Designing a minibinder for a bacterial 3-keto-5-aminohexanoate cleavage protein

Starting design, 71 residues: MLDIKALPFPPEDVLRALDKADAIARALGGPRGSVEVKATLIDDDGKVMTLTRDFYFEDDELKAKIKVSEN

Target, the 3-keto-5-aminohexanoate cleavage protein: MAKVIVTVAPTGGMASKAQNHNLPTQPAEIADSVHKSWKEGAAIAALHARRPDDEATCNDGIYRDINRRIRERCDIILNNSTGGGSSGDMLVPRPDGLFESSFEERLKGCEAGAEMATFDGMTFADVHGGREILVVTTPSRCETLAKRMQERGIKPEWEVFGPSTSSRT

Predicted structure:
Amino acid sequence: MAKVIVTVAPTGGMASKAQNHNLPTQPAEIADSVHKSWKEGAAIAALHARRPDDEATCNDGIYRDINRRIRERCDIILNNSTGGGSSGDMLVPRPDGLFESSFEERLKGCEAGAEMATFDGMTFADVHGGREILVVTTPSRCETLAKRMQERGIKPEWEVFGPSTSSRT
Amino acid sequence: MLDIKALPFPPEDVLRALDKADAIARALGGPRGSVEVKATLIDDDGKVMTLTRDFYFEDDELKAKIKVSEN
């Protein structure tokens, strides 16, 4: 019988309350959503932080507030995204008129004490709000992300779902 | 549509995974909420499959779809 691990992503990086008025964006809303999910058997919460104006961020203070509120209620495994979204603190304007996702801001996703983090190790373009946004994860940036996670005991998803994880069950 | 028989996991395990994901989506408001729920299946050999359930609106009708990814 296969092991089944369920992950809930209550907010995501791209959705808005205009699209979904039930979308939890603020720490208390997110924590309530996670707690309801945990009661139904969610094992992992894949979290995306938002500023008070609902714009994207990886701010470690906001992640710490979210993580604290969840831990007061349940022991779900926390995953703080280091991709963030395509707005707010994530946007750095480029000289060519495009935008780049802030690597400095992404790194803050590693600073709030989560057990897991989601990293995209690729370079690609994303489109949001009529803007092209470059996500640049060079080999040296991959190395920086990996070292930051290792120093803090943060696990990528593949280490959680790999053979050593299945052998523990 | 999803062909459970074509997946590399026993159908009873796939259905159990989908039932768990559905329960969470319903607890969070079901069709009115945009919620991503992933169910990851892991067998004794370390084979991994992830089923992702997404809700979305199309022409004012709420839809759900399931995406499959394998390791």

The starting binder lays its first strand alongside a target strand, pairing the backbones of E36, K38, T40 and I42 with target A9, T7, I5 and K3. Its first helix runs beside them. D13 and R16 meet target M1 and A2, A17 and K20 cover target V4, and I24, A27 and L28 lean against the target helix spanning S33 to E40.

All structures and binding outcomes here are computed predictions, not experimental measurements. Each round changes the best design so far, called the parent. Residues belong to the binder unless marked as the target's.

1. The changes are V37->I, on the first strand and grazing target V6, T7 and V8, and D44->E, in a loop with no lasting contact. Would this variant lose grip on the target? Prediction: No, its grip would tighten. I37 grazes the same residues, and E44 just reaches target M1. Slightly larger side chains may fit better, though neither change is tested alone. Both carry forward.

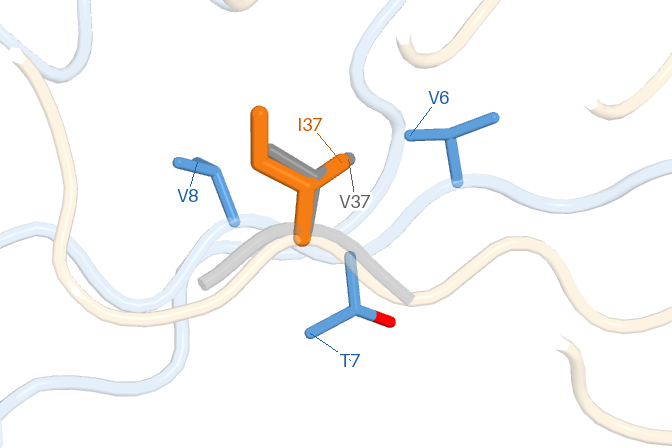
V37->I beside target V6, T7 and V8, with the old side chain gray, the new one orange and target residues blue. Dashes in these pictures mark polar contacts in a single prediction; only those that persist from model to model count as bonds in the text.

2. This round makes D13->V, R16->I, E36->I and N71->Y. D13 and R16 touch target M1 and hydrogen-bond to the backbone of target A2, E36 pairs with target A9, and N71 is free. Is binding lower or higher afterward? Prediction: Much lower, so the parent stays. The backbone pairing at 36 survives, but both bonds to target A2 disappear. Hydrocarbon side chains cannot supply them, which probably contributes.

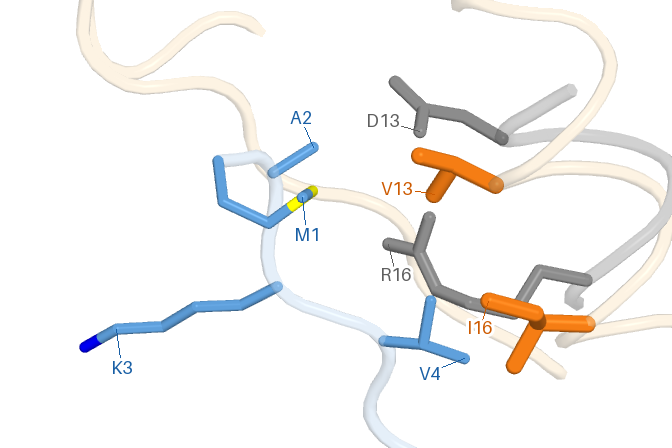
D13->V and R16->I beside target M1 through V4.

3. D13->E lengthens the helix residue that meets target M1 and A2, and A39->V enlarges a strand residue skimming target V4, I5 and V6. True or false: these changes favor binding. Prediction: False; they disfavor it and are dropped. E13 keeps the bond to target A2, but R16 loses its hold on target M1 and A2. The longer acid may disturb R16, or valine may crowd the paired strands.

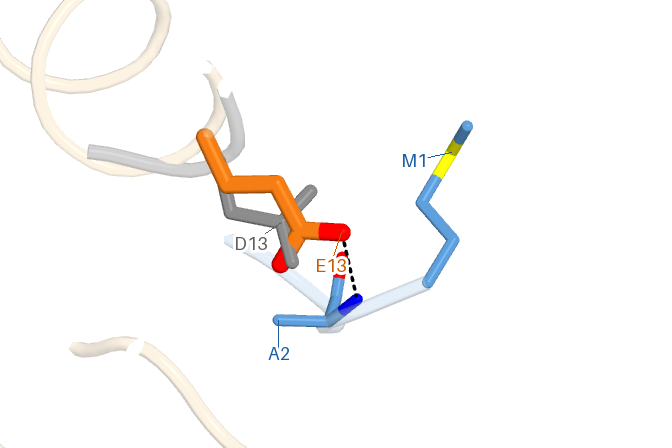
D13->E with target M1 and A2.

4. D13->Q and L41->I alter a helix residue and a strand residue that both rest against target A2. Does the binder bind better with them? Prediction: No, far worse, and neither is kept. Q13 still touches target A2, but neither it nor R16 hydrogen-bonds there, and F9 loses contact. I41 only brushes the target. A looser hold on the start of the target chain is a plausible cause.

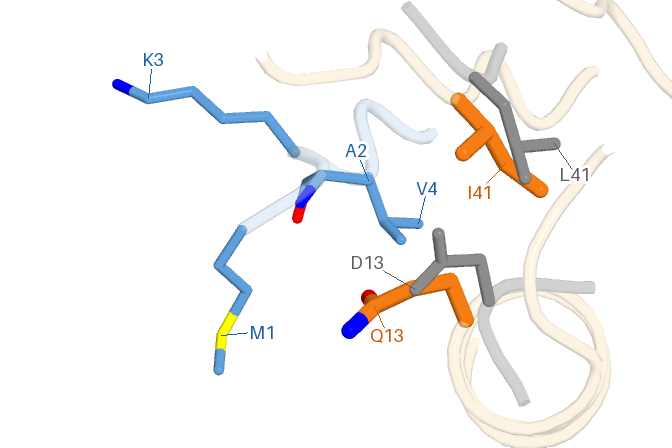
D13->Q and L41->I near target M1 through V4.

5. R16->G removes the side chain meeting target M1 and A2, while L41->Y puts an aromatic ring where leucine touches target A2. Would the binder lose grip? Prediction: Yes, its grip would loosen greatly, so the parent stands. No reliable bound arrangement emerges, leaving no contacts to interpret. On general grounds, glycine could weaken the helix and tyrosine could be too bulky.

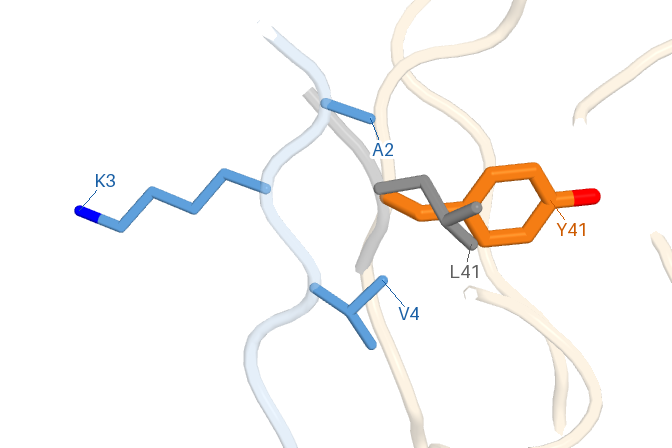
L41->Y beside target A2, K3 and V4.

6. G33->D alters a loop residue lightly touching target N20, and R53->F a second-strand residue with no lasting target contact. Is binding lower or higher afterward? Prediction: Higher, and this becomes the parent. D33 still only brushes target N20, and F53 stays off the target, so the contacts do not explain the gain.

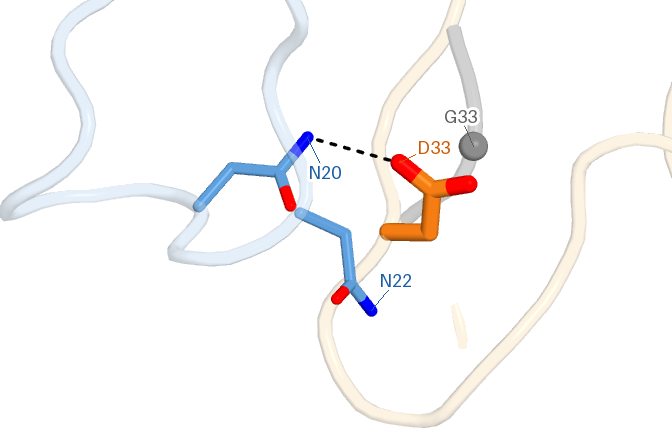
G33->D near target N20 and N22.

7. The changes are P31->L, E36->H, K38->E and L41->K. In the parent, the P31 backbone bonds to target N22, E36 and K38 pair with target A9 and T7, K38 forms a salt bridge with target E157, and L41 touches target V4. True or false: this set favors binding. Prediction: False; it strongly disfavors binding and is discarded. The binder shifts, losing the pairing at 36 and 38 and the contacts of D13, and K41 finds no partner. E38 sits near target E157, so charge repulsion is one likely contributor.

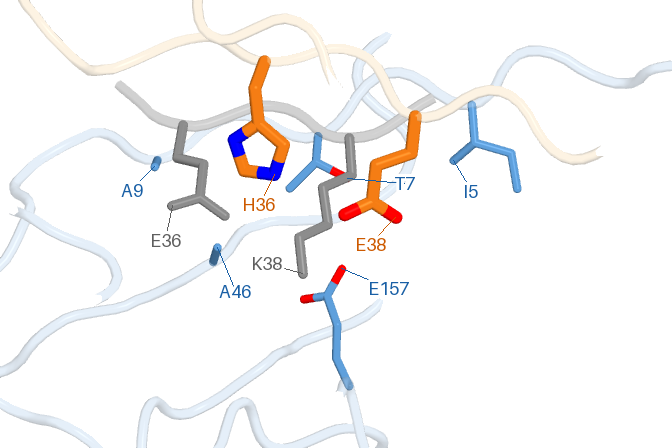
K38->E and E36->H near target T7, A9 and E157, with the old binder laid onto the new pose.

8. A23->V enlarges a helix residue lying against target E40, and R32->Q removes the charge from a loop residue grazing target N20. Does the binder bind better? Prediction: No, about the same, so the parent is retained. Both residues keep their partners and K20 adds contact with target V4, apparently too little to matter.

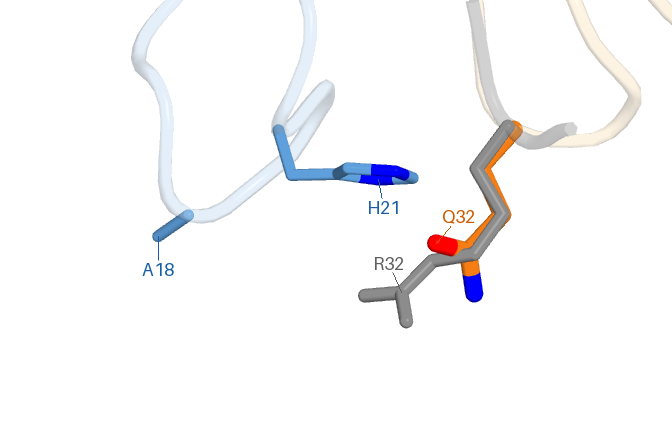
R32->Q near target A18 and H21.

9. A23->V and R32->Q return, joined by P31->T and E44->G. P31 bonds through its backbone to target N22, and E44 skims target M1. Would this variant lose grip? Prediction: No, its grip would tighten, and all four changes carry forward. T31 hydrogen-bonds to target K36, and D33 to target N22. Q32 bonds to target S33 and the backbone of target P10 while resting on target P24. Given round 8, the gain needs P31->T, E44->G or both. Replacing the rigid proline may let the loop bring its polar groups to the target.

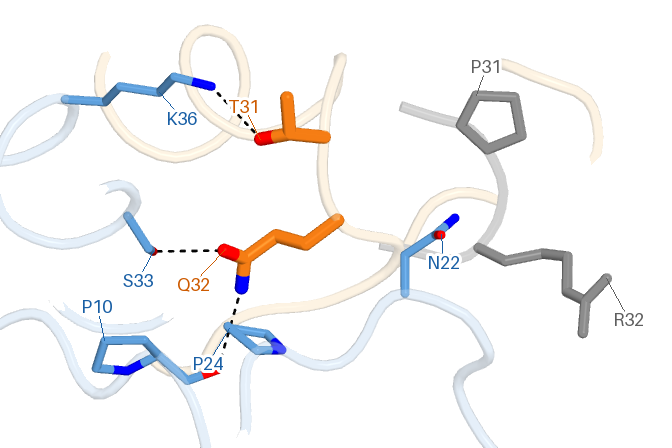
R32->Q and P31->T among target P10, N22, P24, S33 and K36, with the old binder laid onto the new pose.

10. This round makes R26->G in the helix and L62->A, A64->S and I66->L in the third strand. R26 and L62 have no lasting target contact, A64 grazes target S167, and I66 pairs its backbone with target T165. Is binding lower or higher? Prediction: Lower, so the parent stays. None of the new residues holds the target. The lost pairing may be responsible, as may a less stable binder fold.

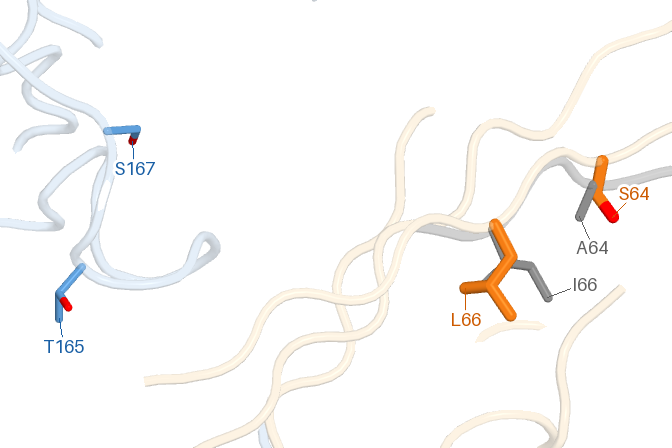
I66->L and A64->S beside target T165 and S167.

11. K20->A trims a helix side chain lying across target V4 and V6, and K38->R replaces the lysine now salt-bridged to target E159. True or false: these changes favor binding. Prediction: False; binding is essentially unaffected, and they are not kept. A20 only skims target V6, while R38 keeps the backbone pairing and bridges to target E157. Either positive residue seems to suit this acidic patch.

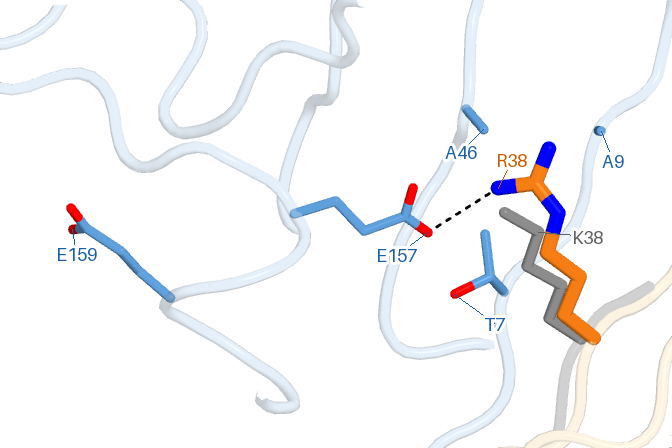
K38->R with target T7, E157 and E159.

12. R16->F replaces the arginine meeting target M1 and A2, and K20->R the lysine covering target V4 and V6. Does the binder bind better? Prediction: No, about the same, and the parent stands. F16 settles against target V4, and R20 lightly touches target V6 and E40. The new hydrophobic contact may offset the lost hydrogen bond, so arginine at 16 appears replaceable.

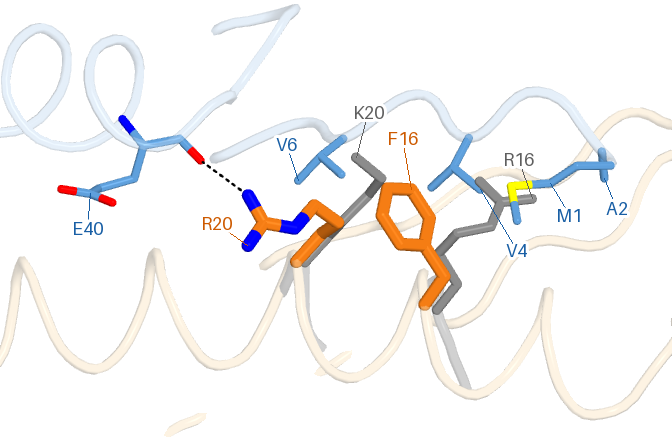
R16->F and K20->R near target M1, A2, V4, V6 and E40.

13. The changes are A17->T, D33->L, E36->F and K38->L. A17 touches target V4, D33 bonds to target N22, E36 pairs with target A9, and K38 pairs with target T7 and bridges to target E159. Would the binder lose grip? Prediction: Yes, its grip would loosen sharply, and the set is dropped. The backbone pairing holds, but the salt bridge goes, as do the loop's bonds to target N22, S33 and K36. Hydrophobic replacements probably suit this polar region poorly.

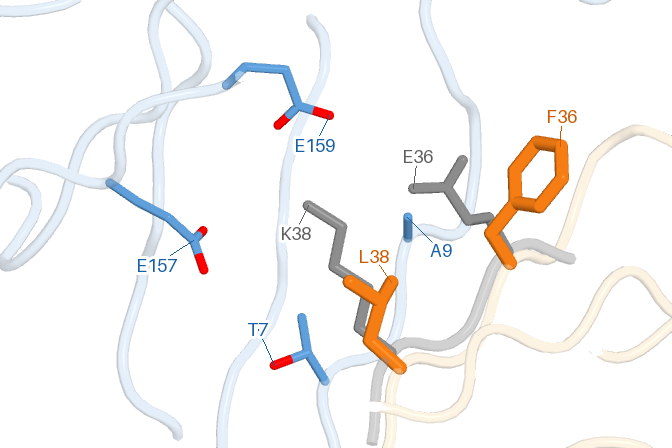
K38->L and E36->F beside target T7, A9, E157 and E159.

14. E61->T and A64->H lie on the third strand, where E61 has no regular target partner and A64 brushes target S167. Is binding lower or higher afterward? Prediction: Neither; essentially the same, so the parent is retained. Neither new residue engages the target, suggesting that these side chains contribute little to the interface.

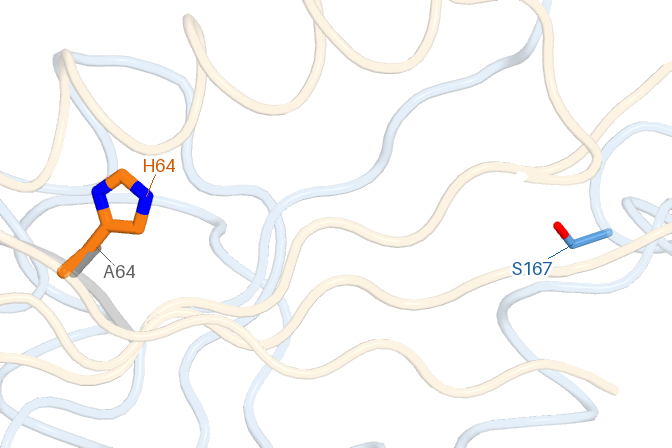
A64->H near target S167.

15. V35->P and E36->D alter the first strand, where V35 skims target V8, A9 and P10, and E36 pairs with and rests on target A9. True or false: they favor binding. Prediction: False; they disfavor it and are left behind. D36 keeps the backbone pairing, but the neighboring loop loses its bonds to target N22, S33 and K36. Proline and aspartate both tend to fit strands poorly and may distort the path into the loop.

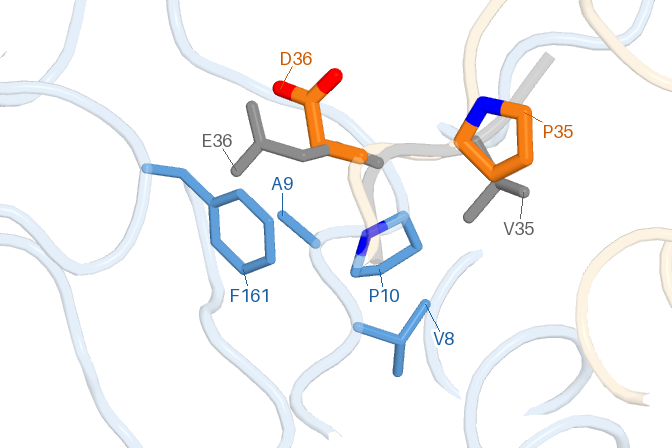
E36->D and V35->P beside target V8, A9 and P10.

16. L28->Y enlarges a helix residue nestled against target S33 and K36, and I42->R adds charge where the strand pairs with target K3. Does the binder bind better? Prediction: No, worse, so the parent stays. R42 keeps the pairing. Y28 reaches target V8 and hydrogen-bonds to target S33 and S37, but T31 loses its bond to target K36. The ring may disturb the loop, although R42 could also carry a cost.

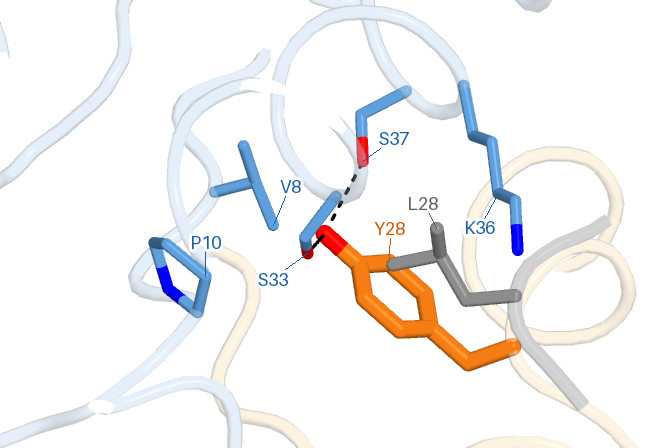
L28->Y among target V8, S33, K36 and S37.

17. This round makes T31->N, S34->H, I37->Q and D43->F. T31 bonds to target K36. The others make glancing contacts: S34 with target P10 and N20, I37 with target V6 to V8, and D43 with target A2. Would the binder lose grip? Prediction: Yes, a great deal, and none is kept. N31 touches target N22, Q37 target V8 and F43 target A2, while D19 gains a salt bridge to target R168. The loop's bonds to target K36 and N22 vanish, however. That loss, or a polar glutamine beside the target's valines, may outweigh the additions.

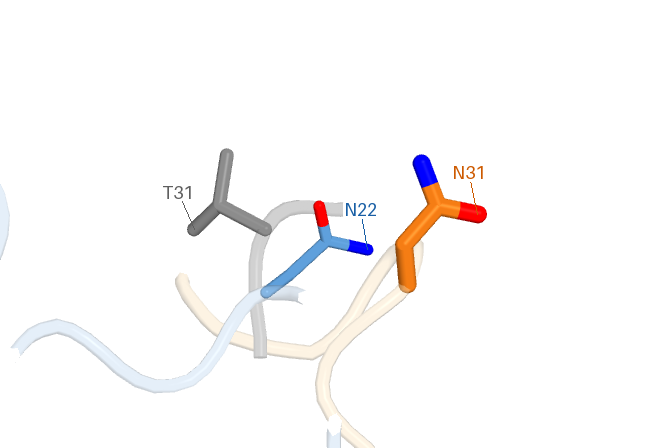
T31->N near target N22, with the old binder laid onto the new pose.

18. K65->D and S69->T sit on the third strand, where K65 brushes target T165 and S166, and S69 grazes target F161. Is binding lower or higher afterward? Prediction: Neither; about the same, and the parent stands. D65 has no lasting contact and T69 just reaches target S164, so both positions seem peripheral.

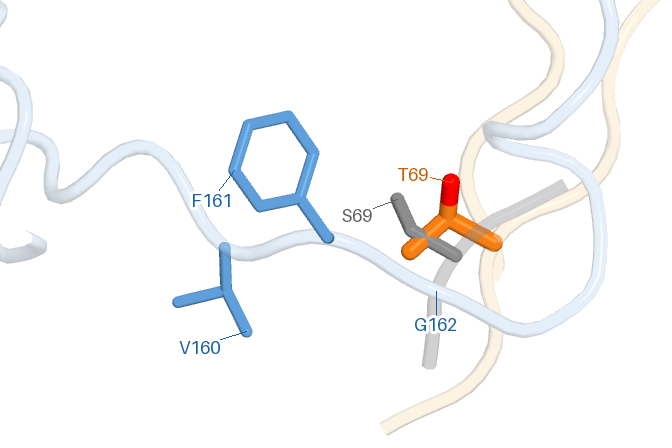
S69->T near target V160, F161 and G162.

The best design overall comes from round 9 and is predicted to bind far better than the start. It carries A23->V, P31->T, R32->Q, G33->D, V37->I, D44->G and R53->F.

Final design: MLDIKALPFPPEDVLRALDKADVIARALGGTQDSVEIKATLIDGDGKVMTLTFDFYFEDDELKAKIKVSEN

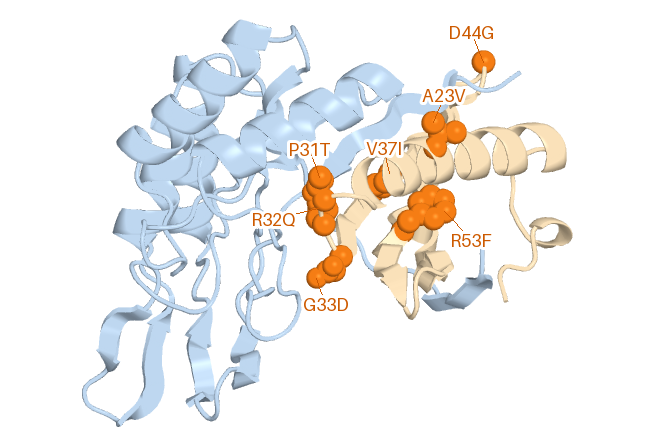
The final complex, with the target pale blue, the binder pale orange and side chains that differ from the start as orange spheres.

The predictions favor a binder that pairs positions 36, 38, 40 and 42 with the target strand from K3 to A9. Along that edge they favor strand-friendly residues, a hydrophobic side chain such as isoleucine at 37, and lysine or arginine at 38 facing target E157 and E159. I66 adds backbone pairing with target T165.

On the helix, they favor aspartate at 13 to bond with the backbone of target A2, and nonpolar residues at 17, 24 and 28 against target V4, V6 and the target helix. Every variant replacing D13 or the strand's L41 is predicted to bind worse, though always alongside other changes. In the loop, the favored set is the polar T31, Q32 and D33, bonding to target K36, P10, S33 and N22. Positions 16, 20, 61, 64, 65 and 69 tolerate some substitution.

The predictions argue against sets of changes that put an acidic or hydrophobic residue at 38, proline in the first strand or glycine in the helix, and against gaining new contacts at the expense of the loop's hydrogen bonds.